Designing a nanobody against an odorant binding protein from the stable fly

The target is the odorant binding protein of Stomoxys calcitrans, and the sequence used here may be one domain of it.

Target sequence: MKFMVILLAIFACVSADDWTPKKSREIREIRQACMETISLTESQKKKIENFDFPNDEAVRKYIVCTLEKMEICCTSHGFHVNRLIKQTNKDLGSEQGKDVVEECLRNNPKGDNEIEIYAHDVYTCLIDEVTKIIES

Starting nanobody (VHH): QVQLVETGGGLVQAGGSLRLSCAASGNMFRFAAMGWFRQAPGKQRELVAAIAKDGTEYYADSVKGRFTISRDNTKGSVYLQMNSLKPEDTAVYYCAAVLEILILGEKEYWGRGTQVTVSS

In silico complex, binder last:
């Protein structure tokens, strides 16, 4: 029994994070669920569908809703940084996601900001940088 | 600005062949699944063929064995080779791209279409 408990603890230590990047279908379902939960205007919905995320209270809540359902955010300290990097690398099909995420986090520190403001700052930075890479 | 430009449509006799081309601007090609759709008058647009980023190919049952999709990552182009054409293949053919920016969502891009007419 003692030996079995030690083996289970060893296996637990080896599996530190079982999270995997979300796939297209999962993200689509998450976005739909958050669109149904957060009261967005039709104008806000159209902007979000075009990757435009204005700094409005409802849009900030929508961003947090999606990030929480993706399990990338939001602890009291902000993002699960390794998860955010893994998701961004998957989106880019390369390891450029690490540099993009670290740049956005460096340029948008949480400081005293509320979590919704912080999440919006980082998320919109990521949108801009990822979009530049894809469209360049 | 992302753009998709189709070429190669036209009029062809039944049993003939056409090759459609679609050029994608910028780096979009590297990040997108590409496909060909068609729409005949009074009908809904339907998927004809698609090719994933990794080269995996998909075909509608109605075109299997007759049509071949391919991509040239160097030129940023996707092609549809259409052989053994039938009058029922007559349609406007659209090139499409789906960018999966999973932290952001999906974004679809469509070309303006090219007419393919197969006469009997």
């Amino acid at each position: 029994m003692k030996f079995m408990v030690i083996l289970l603890a060893i296996f637990a230590c080896v599996s530190a994070d079982d999270w995997t990047p979300k796939k297209s279908r999962e993200i689509r379902e998450i976005r739909q669920a958050c669109m149904e939960t957060i009261s967005l205007t039709e104008s806000q919905k159209k902007k979000i569908e075009n990757f435009d995320f204005p700094n409005d209270e409802a849009v900030r809540k929508y961003i947090v809703c999606t990030l929480e359902k993706m399990e990338i955010c939001c602890t009291s300290h902000g993002f699960h940084v390794n998860r955010l990097i893994k998701q961004t690398n998957k989106d880019l099909g390369s390891e450029q996601g690490k540099d993009v995420v670290e740049e956005c986090l460096r340029n948008n520190p949480k400081g005293d900001n509320e979590i919704e403001i912080y999440a919006h700052d980082v998320y919109t930075c990521l949108i801009d940088e990822v979009t530049k890479i894809i469209e360049s | 600005q992302v753009q998709l430009v189709e070429t190669g449509g036209g009029l062809v006799q039944a049993g003939g062949s056409l090759r459609l081309s679609c050029a994608a601007s910028g780096n979009m090609f590297r990040f997108a699944a590409m496909g060909w759709f068609r729409q005949a008058p009074g009908k809904q647009r339907e998927l004809v063929a698609a090719i994933a980023k990794d080269g995996t190919e998909y075909y509608a049952d109605s075109v299997k064995g007759r049509f071949t999709i391919s991509r040239d990552n160097t030129k940023g182009s996707v092609y549809l080779q259409m052989n053994s054409l039938k009058p029922e293949d007559t349609a406007v053919y659209y090139c499409a791209a789906v960018l999966e920016i999973l932290i952001l969502g999906e974004k679809e891009y469509w070309g303006r279409g090219t007419q393919v007419t197969v006469s009997s």

Structures and outcomes alike are computed in everything that follows, and no experiment stands behind any of them.

Round 1 makes two edits in CDR3, L102→S and L104→F. Together they are expected to enhance affinity by a large margin, and both pass into the template. The old L102 lies against K23, S24, I27, K90 and D91 of the target, a largely polar patch. S102 touches I27 and Q87 instead, its side chain hydrogen-bonds to Q87 and D91, and its backbone bonds to R31 and D91. F104 keeps L104's contacts with F51, Y123 and I127 and adds L126 and V130. A plausible reading is that a small polar residue suits the first patch and a large aromatic one the second, though the pair does not show how much each edit contributes.

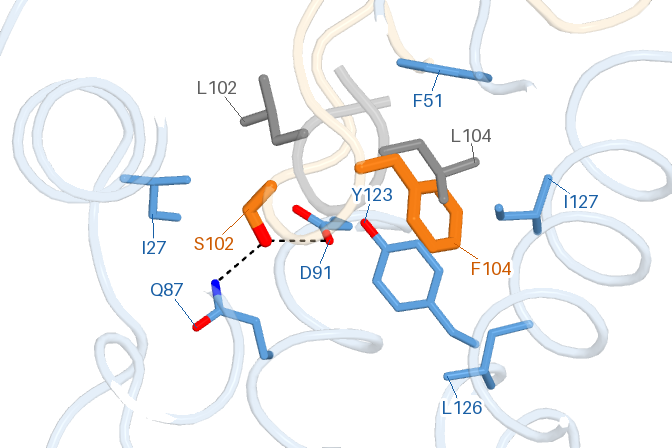
Edits L102→S and L104→F beside target residues I27, F51, Q87, D91, Y123, L126 and I127, with the old side chains in gray, the new ones in orange and the target's residues in blue. In every panel, a dashed line is a polar contact in that particular model; a bond that most other predictions lack is treated as absent in the text.

Round 2 edits F104→L and E108→W, both in CDR3. This variant is predicted to bind more weakly, so the template stays as it is. L104 still meets F51 and I127 but loses Y123, L126 and V130. At 108, the glutamate's contact with the target's M4 disappears and the tryptophan finds no lasting partner. In CDR1, N27 also gives up its backbone pairing with I134. The smaller, non-aromatic leucine probably fills the greasy pocket less well, but E108→W may share the blame.

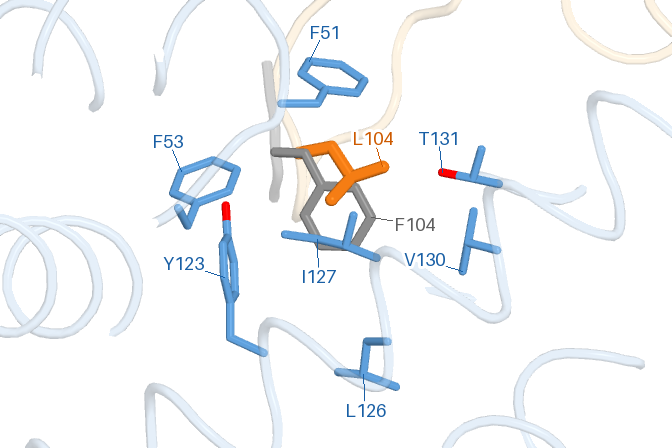
Edit F104→L beside target residues F51, F53, Y123, L126, I127, V130 and T131.

Round 3 combines N27→V in CDR1 with S102→Y and F104→L in CDR3. The trio is computed to be strongly unfavorable and is dropped. In the template, N27 hydrogen-bonds through its side chain to S136 and through its backbone to I134, while S102 bonds to Q87 and D91. The model offers no trustworthy placement for the variant, so its new contacts cannot be read. Valine has no polar group in its side chain to replace asparagine's bonds, which may be part of the problem; the three edits cannot be separated.

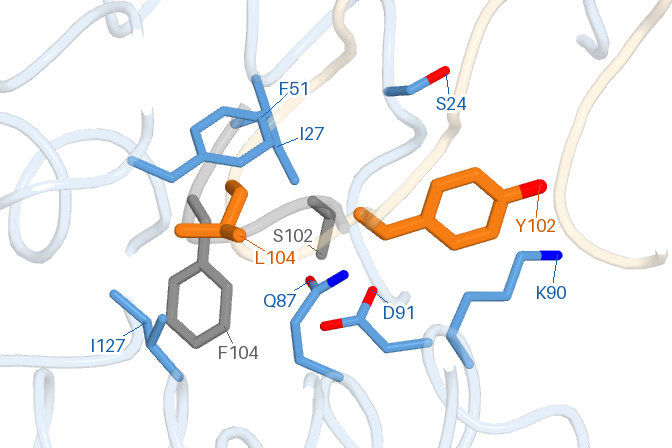
Edits F104→L and S102→Y beside target residues S24, I27, F51, Q87, K90, D91 and I127.

Round 4 edits I103→T and G105→D, near the tip of CDR3. The change is expected to reduce affinity sharply, and the template is kept. I103 rests on M70 and bonds to Y123 through its backbone, while G105 only grazes R31 and F51. Once again the variant has no reliable pose, so what replaces these contacts is unknown. Threonine is more polar than isoleucine and presumably a poorer match for M70, but the aspartate could matter as much.

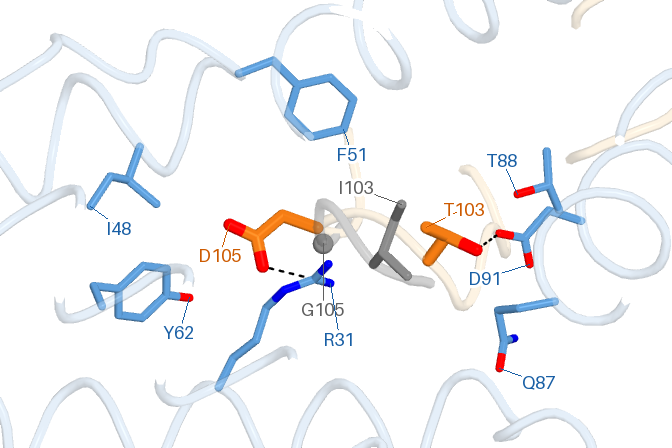
Edits I103→T and G105→D beside target residues R31, I48, F51, Y62, Q87, T88 and D91.

Round 5 pairs F31→W in CDR1 with F104→I in CDR3. It is expected to hurt, and neither edit is kept. W31 holds on to L92 and I134 but loses I133. I104 keeps only I127 from a group that had included F51, Y123, L126 and V130. I103 gains a backbone hydrogen bond to D91, while N27 loses its backbone bond to I134. The shrinkage at 104 is the larger loss, and it suggests that a branched aliphatic side chain cannot span the pocket as phenylalanine does.

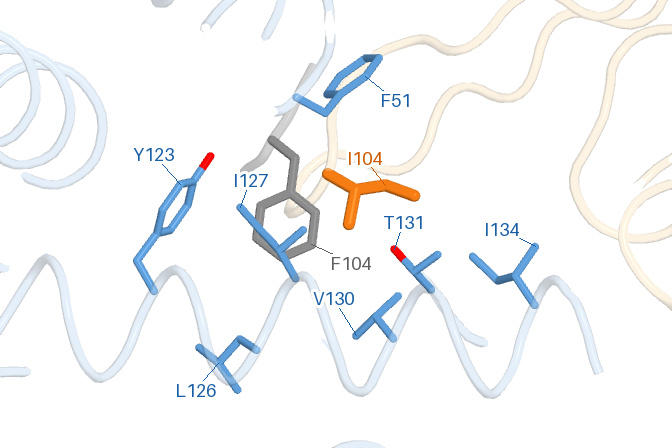
Edit F104→I beside target residues F51, Y123, L126, I127, V130, T131 and I134.

Round 6 tries F31→W again, this time with S102→G in CDR3. The result is predicted to bind more weakly than the template, which stands. W31 now hydrogen-bonds to the backbone of L92 and still touches L92 and I134. G102, however, merely brushes I27 and D91, and the bonds that S102 made to R31, Q87 and D91 are gone. I103 recovers a little by reaching Q87 and D91. Glycine has no side chain to replace serine's hydroxyl, a likely part of the cost, although F31→W comes along with it.

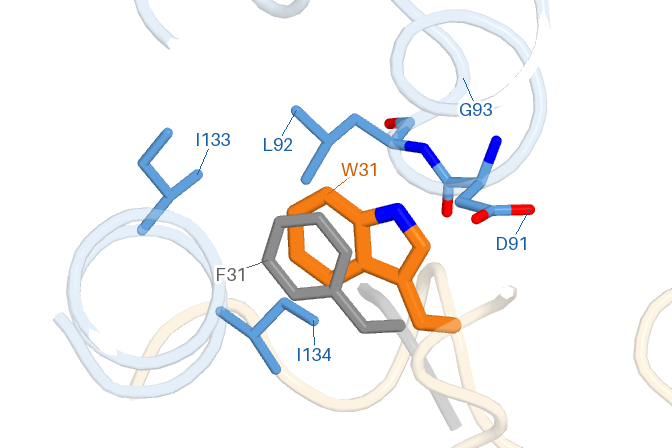
Edit F31→W beside target residues D91, L92, G93, I133 and I134.

Round 7 makes three edits: F31→I in CDR1, and E100→K and G105→Y in CDR3. They are computed to be highly unfavorable as a set, and the template does not change. F31 sits against L92, I133 and I134, and E100 hydrogen-bonds to S24. No dependable pose emerges for the variant. One suspect is the charge reversal at 100, because lysine would face a stretch of the target that already carries K22, K23 and R28, but nothing here isolates it.

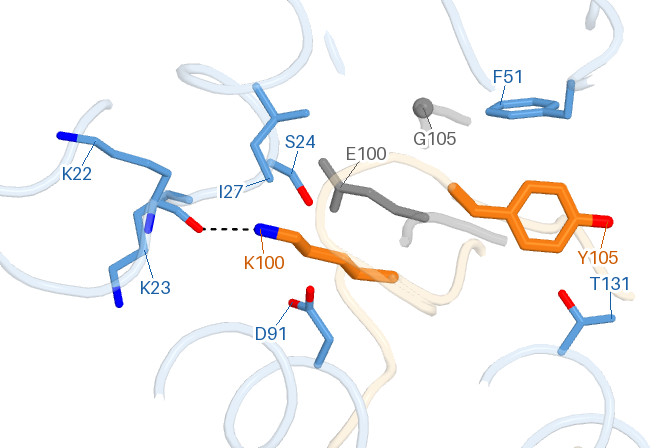
Edits E100→K and G105→Y beside target residues K22, K23, S24, I27, F51, D91 and T131.

Round 8 edits G35→P in CDR1, A50→R in CDR2 and S102→P in CDR3. The combination is expected to reduce affinity, so all three are set aside. G35 has no lasting contact with the target, before or after. A50 touches F11, and R50 touches nothing steadily. P102 keeps contact with D91 but makes none of S102's hydrogen bonds to R31, Q87 and D91, and L99 loses F51. Proline's side chain cannot hydrogen-bond, which probably matters at 102, though the other two edits may also disturb the fold.

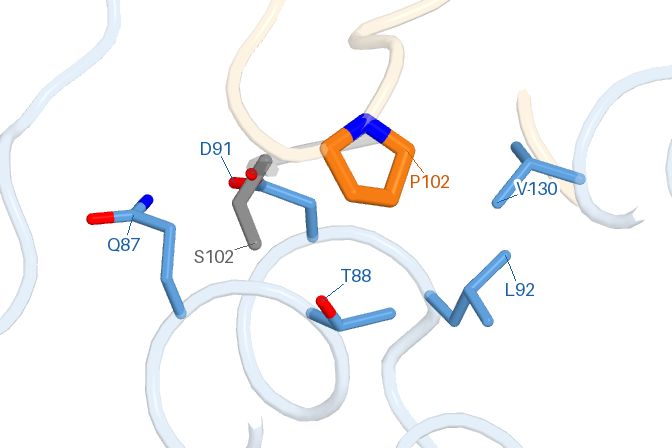
Edit S102→P beside target residues Q87, T88, D91, L92 and V130, with the old binder laid onto the new pose.

Round 9 edits N27→M in CDR1 and E100→T in CDR3. This pair is expected to hurt, and the template remains. M27 only skims I134 and S136, where N27 had hydrogen-bonded to both. T100 grazes L8 and S24 without the glutamate's bond to S24, and E106 loses some contact with R28. Methionine lacks the polar amide of asparagine, and threonine lacks the charge of glutamate, so either loss could account for the result.

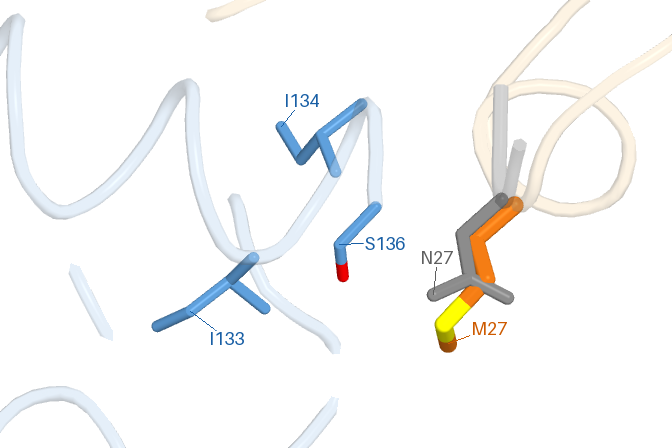
Edit N27→M beside target residues I133, I134 and S136.

Round 10 edits A33→I in CDR1 and L99→S in CDR3. It is predicted to bind much more weakly, and the template is unchanged. A33 has no steady contact with the target, whereas L99 rests on F51 and I134. The variant's pose cannot be trusted, so the new contacts stay unknown. Serine is small and polar where the target presents hydrophobic surface, a reasonable but unproven explanation, since the bulkier isoleucine at 33 could also do harm.

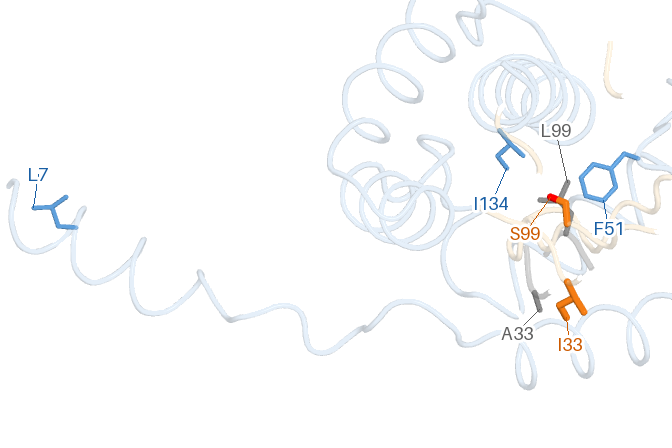
Edits L99→S and A33→I beside target residues L7, F51 and I134.

Round 11 edits F31→L in CDR1, and I103→K and G105→R in CDR3. Together they are computed to be strongly unfavorable, and none is carried forward. The template has F31 against L92, I133 and I134, I103 against M70, and G105 just touching R31 and F51. The model does not settle on a believable pose for the variant. A charged lysine in place of isoleucine would sit poorly beside M70, which is one likely cause among three edits.

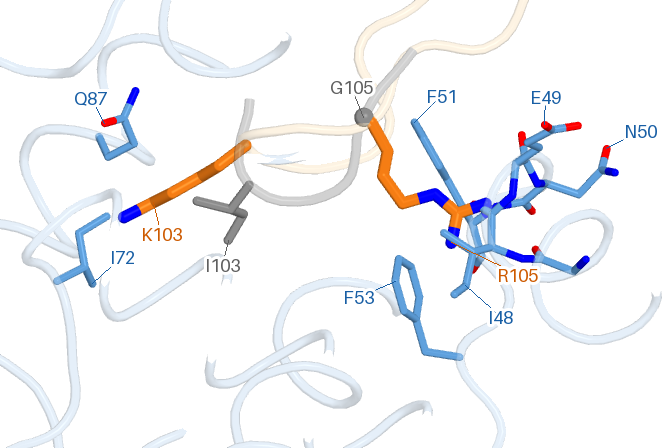
Edits I103→K and G105→R beside target residues K47, I48, E49, N50, F51, F53, I72 and Q87, with the variant laid onto the earlier design's pose.

Round 12 edits Y58→W in CDR2 and L99→N in CDR3. The variant is expected to reduce affinity, and the template holds. W58 keeps the tyrosine's contact with I10. N99 barely meets I134 and no longer reaches F51. K107 gains a salt bridge with E135 but leaves N50, and N27 loses its backbone bond to I134. Asparagine's polar side chain is probably a poor partner for F51 and I134, and the new salt bridge does not make up for the losses.

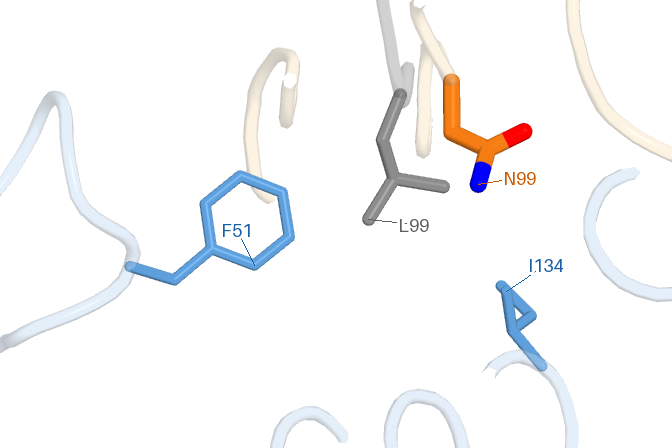
Edit L99→N beside target residues F51 and I134.

Round 13 edits E100→D and F104→L, both in CDR3. This version is predicted to bind more weakly, so the template is retained. D100 keeps the hydrogen bond and contact with S24. L104 gains a backbone bond to R31 and stays on F51, I127 and V130, but Y123 and L126 are lost. L99 and I101 both come away from F51. The contacts point toward leucine's smaller, non-aromatic side chain as the weak spot, without clearing the aspartate.

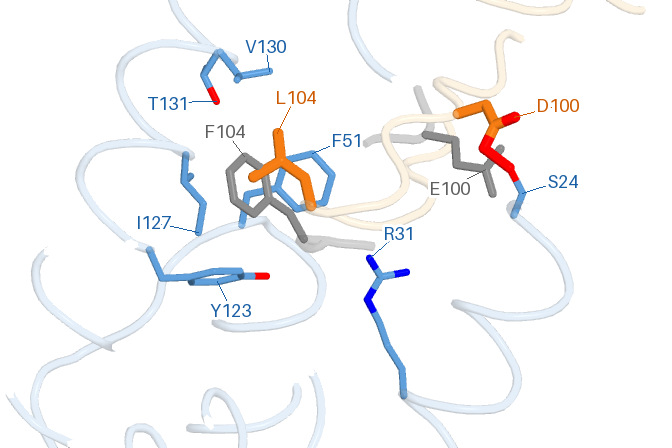
Edits F104→L and E100→D beside target residues S24, R31, F51, Y123, I127, V130 and T131.

Round 14 pairs E100→D with V98→A, at the start of CDR3. It is expected to hurt badly, and both edits are discarded. V98 touches M4, and the smaller A98 has no steady contact. D100 keeps its hydrogen bond to S24 but packs less closely there. L99 loses F51, S102 loses its packing against Q87, and I103 gains a backbone bond to D91. These modest changes do not fully explain so large a drop.

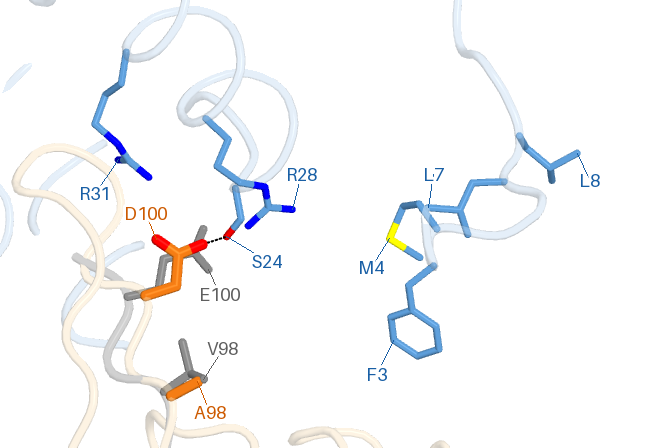
Edits E100→D and V98→A beside target residues F3, M4, L7, L8, S24, R28 and R31.

Round 15 edits G105→E and E108→W in CDR3. The pair is computed to be unfavorable, and the template stays. Yet E105 looks busy: it forms a salt bridge with R31, hydrogen-bonds to Y62, and touches I48 and F51. Elsewhere, M28 loses its backbone bond to I134, L99 leaves F51, and W108 makes no steady contact where E108 had met M4. Glycine is the most flexible residue, so replacing it may strain the loop and offset the new contacts.

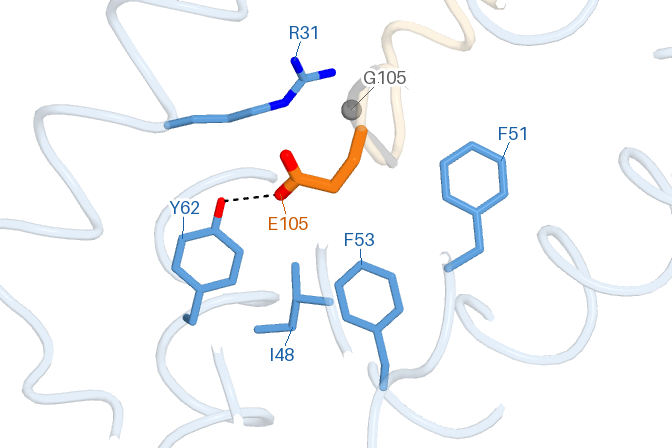
Edit G105→E beside target residues R31, I48, F51, F53 and Y62.

Round 16 edits R30→Y in CDR1, and I101→L and I103→L in CDR3. The trio is expected to enhance affinity, and all three enter the template. Neither R30 nor Y30 has a steady contact with the target. L101 meets the same residues as I101: F51, D91, V130 and I134. L103 keeps M70 and the backbone bond to Y123, and adds L84 and Q87. F104 gives up V130. Leucine preserves the hydrophobic character at 103 while reaching more of the target, which may be where the gain lies.

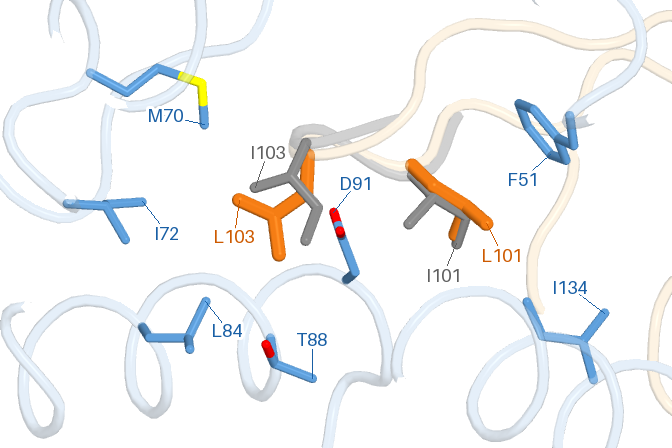
Edits I103→L and I101→L beside target residues F51, M70, I72, L84, T88, D91 and I134.

Round 17 edits M28→I in CDR1 and Y58→N in CDR2. The result is predicted to bind more tightly, and both edits join the template. I28 keeps the backbone hydrogen bond with I134 but loses the methionine's side-chain packing there. N58 no longer touches I10, and N27 loses one of its bonds to S136. On contacts alone this looks like a small retreat, so they do not explain the improvement.

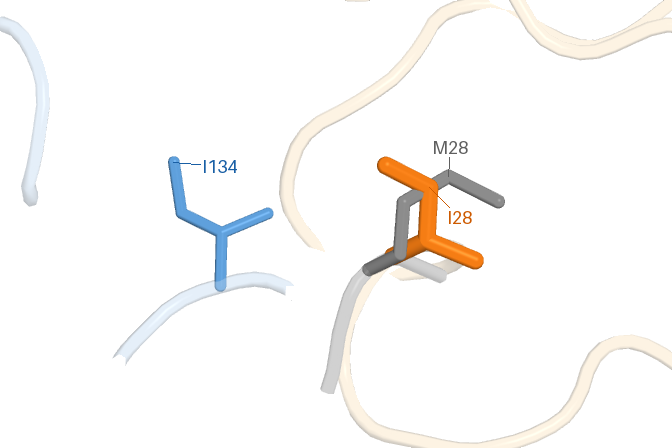
Edit M28→I beside target residue I134.

The template after round 17 is the best design overall, and it is predicted to bind far more tightly than the starting nanobody. It carries M28→I, R30→Y, Y58→N, I101→L, L102→S, I103→L and L104→F.

Final nanobody: QVQLVETGGGLVQAGGSLRLSCAASGNIFYFAAMGWFRQAPGKQRELVAAIAKDGTENYADSVKGRFTISRDNTKGSVYLQMNSLKPEDTAVYYCAAVLELSLFGEKEYWGRGTQVTVSS

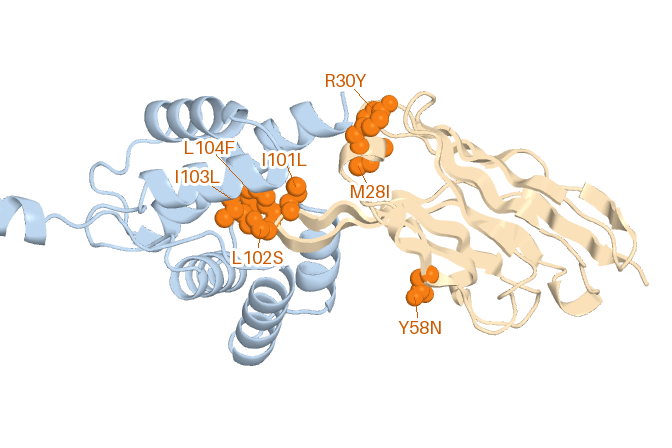
The whole final complex, with the target in pale blue, the binder in pale orange, and the side chains that differ from the start as orange spheres.

What the predictions favor is a CDR3 that alternates hydrophobic and polar roles. Position 104 wants phenylalanine, set among F51, Y123, L126 and I127; every variant with leucine or isoleucine there scores lower, though always with another edit alongside. Positions 99, 101 and 103 want aliphatic side chains. Polar replacements at 99 and polar or charged ones at 103 all accompany losses, while leucine at 101 and 103 arrives with a gain. Position 102 wants a small residue that can hydrogen-bond to Q87 and D91, and serine fares better than leucine, tyrosine, glycine or proline in the combinations tried.

Charge matters around the target's R28 and R31. In the final model E100 forms salt bridges with both, and E106 with R28. Lysine, threonine and aspartate at 100 all appear in weaker variants, so glutamate is the safer choice. K107 pairs with E135, but neither it nor E106 is ever edited, so their importance is inferred from contacts alone.

In CDR1, N27 is best left as asparagine for its hydrogen bonds at the end of the target's last helix, around I134 and S136. F31 is best left aromatic and no larger than phenylalanine, against L92 and I134. Position 28 tolerates isoleucine, provided its backbone bond to I134 survives.

The predictions also advise against filling G105: aspartate, tyrosine, arginine and glutamate all come with losses, even when glutamate gains a salt bridge. E108→W is likewise best avoided. Since nearly every edit was tested in company, these are leanings rather than rules, and single edits at 104, 102 and 105 would be the most useful next check.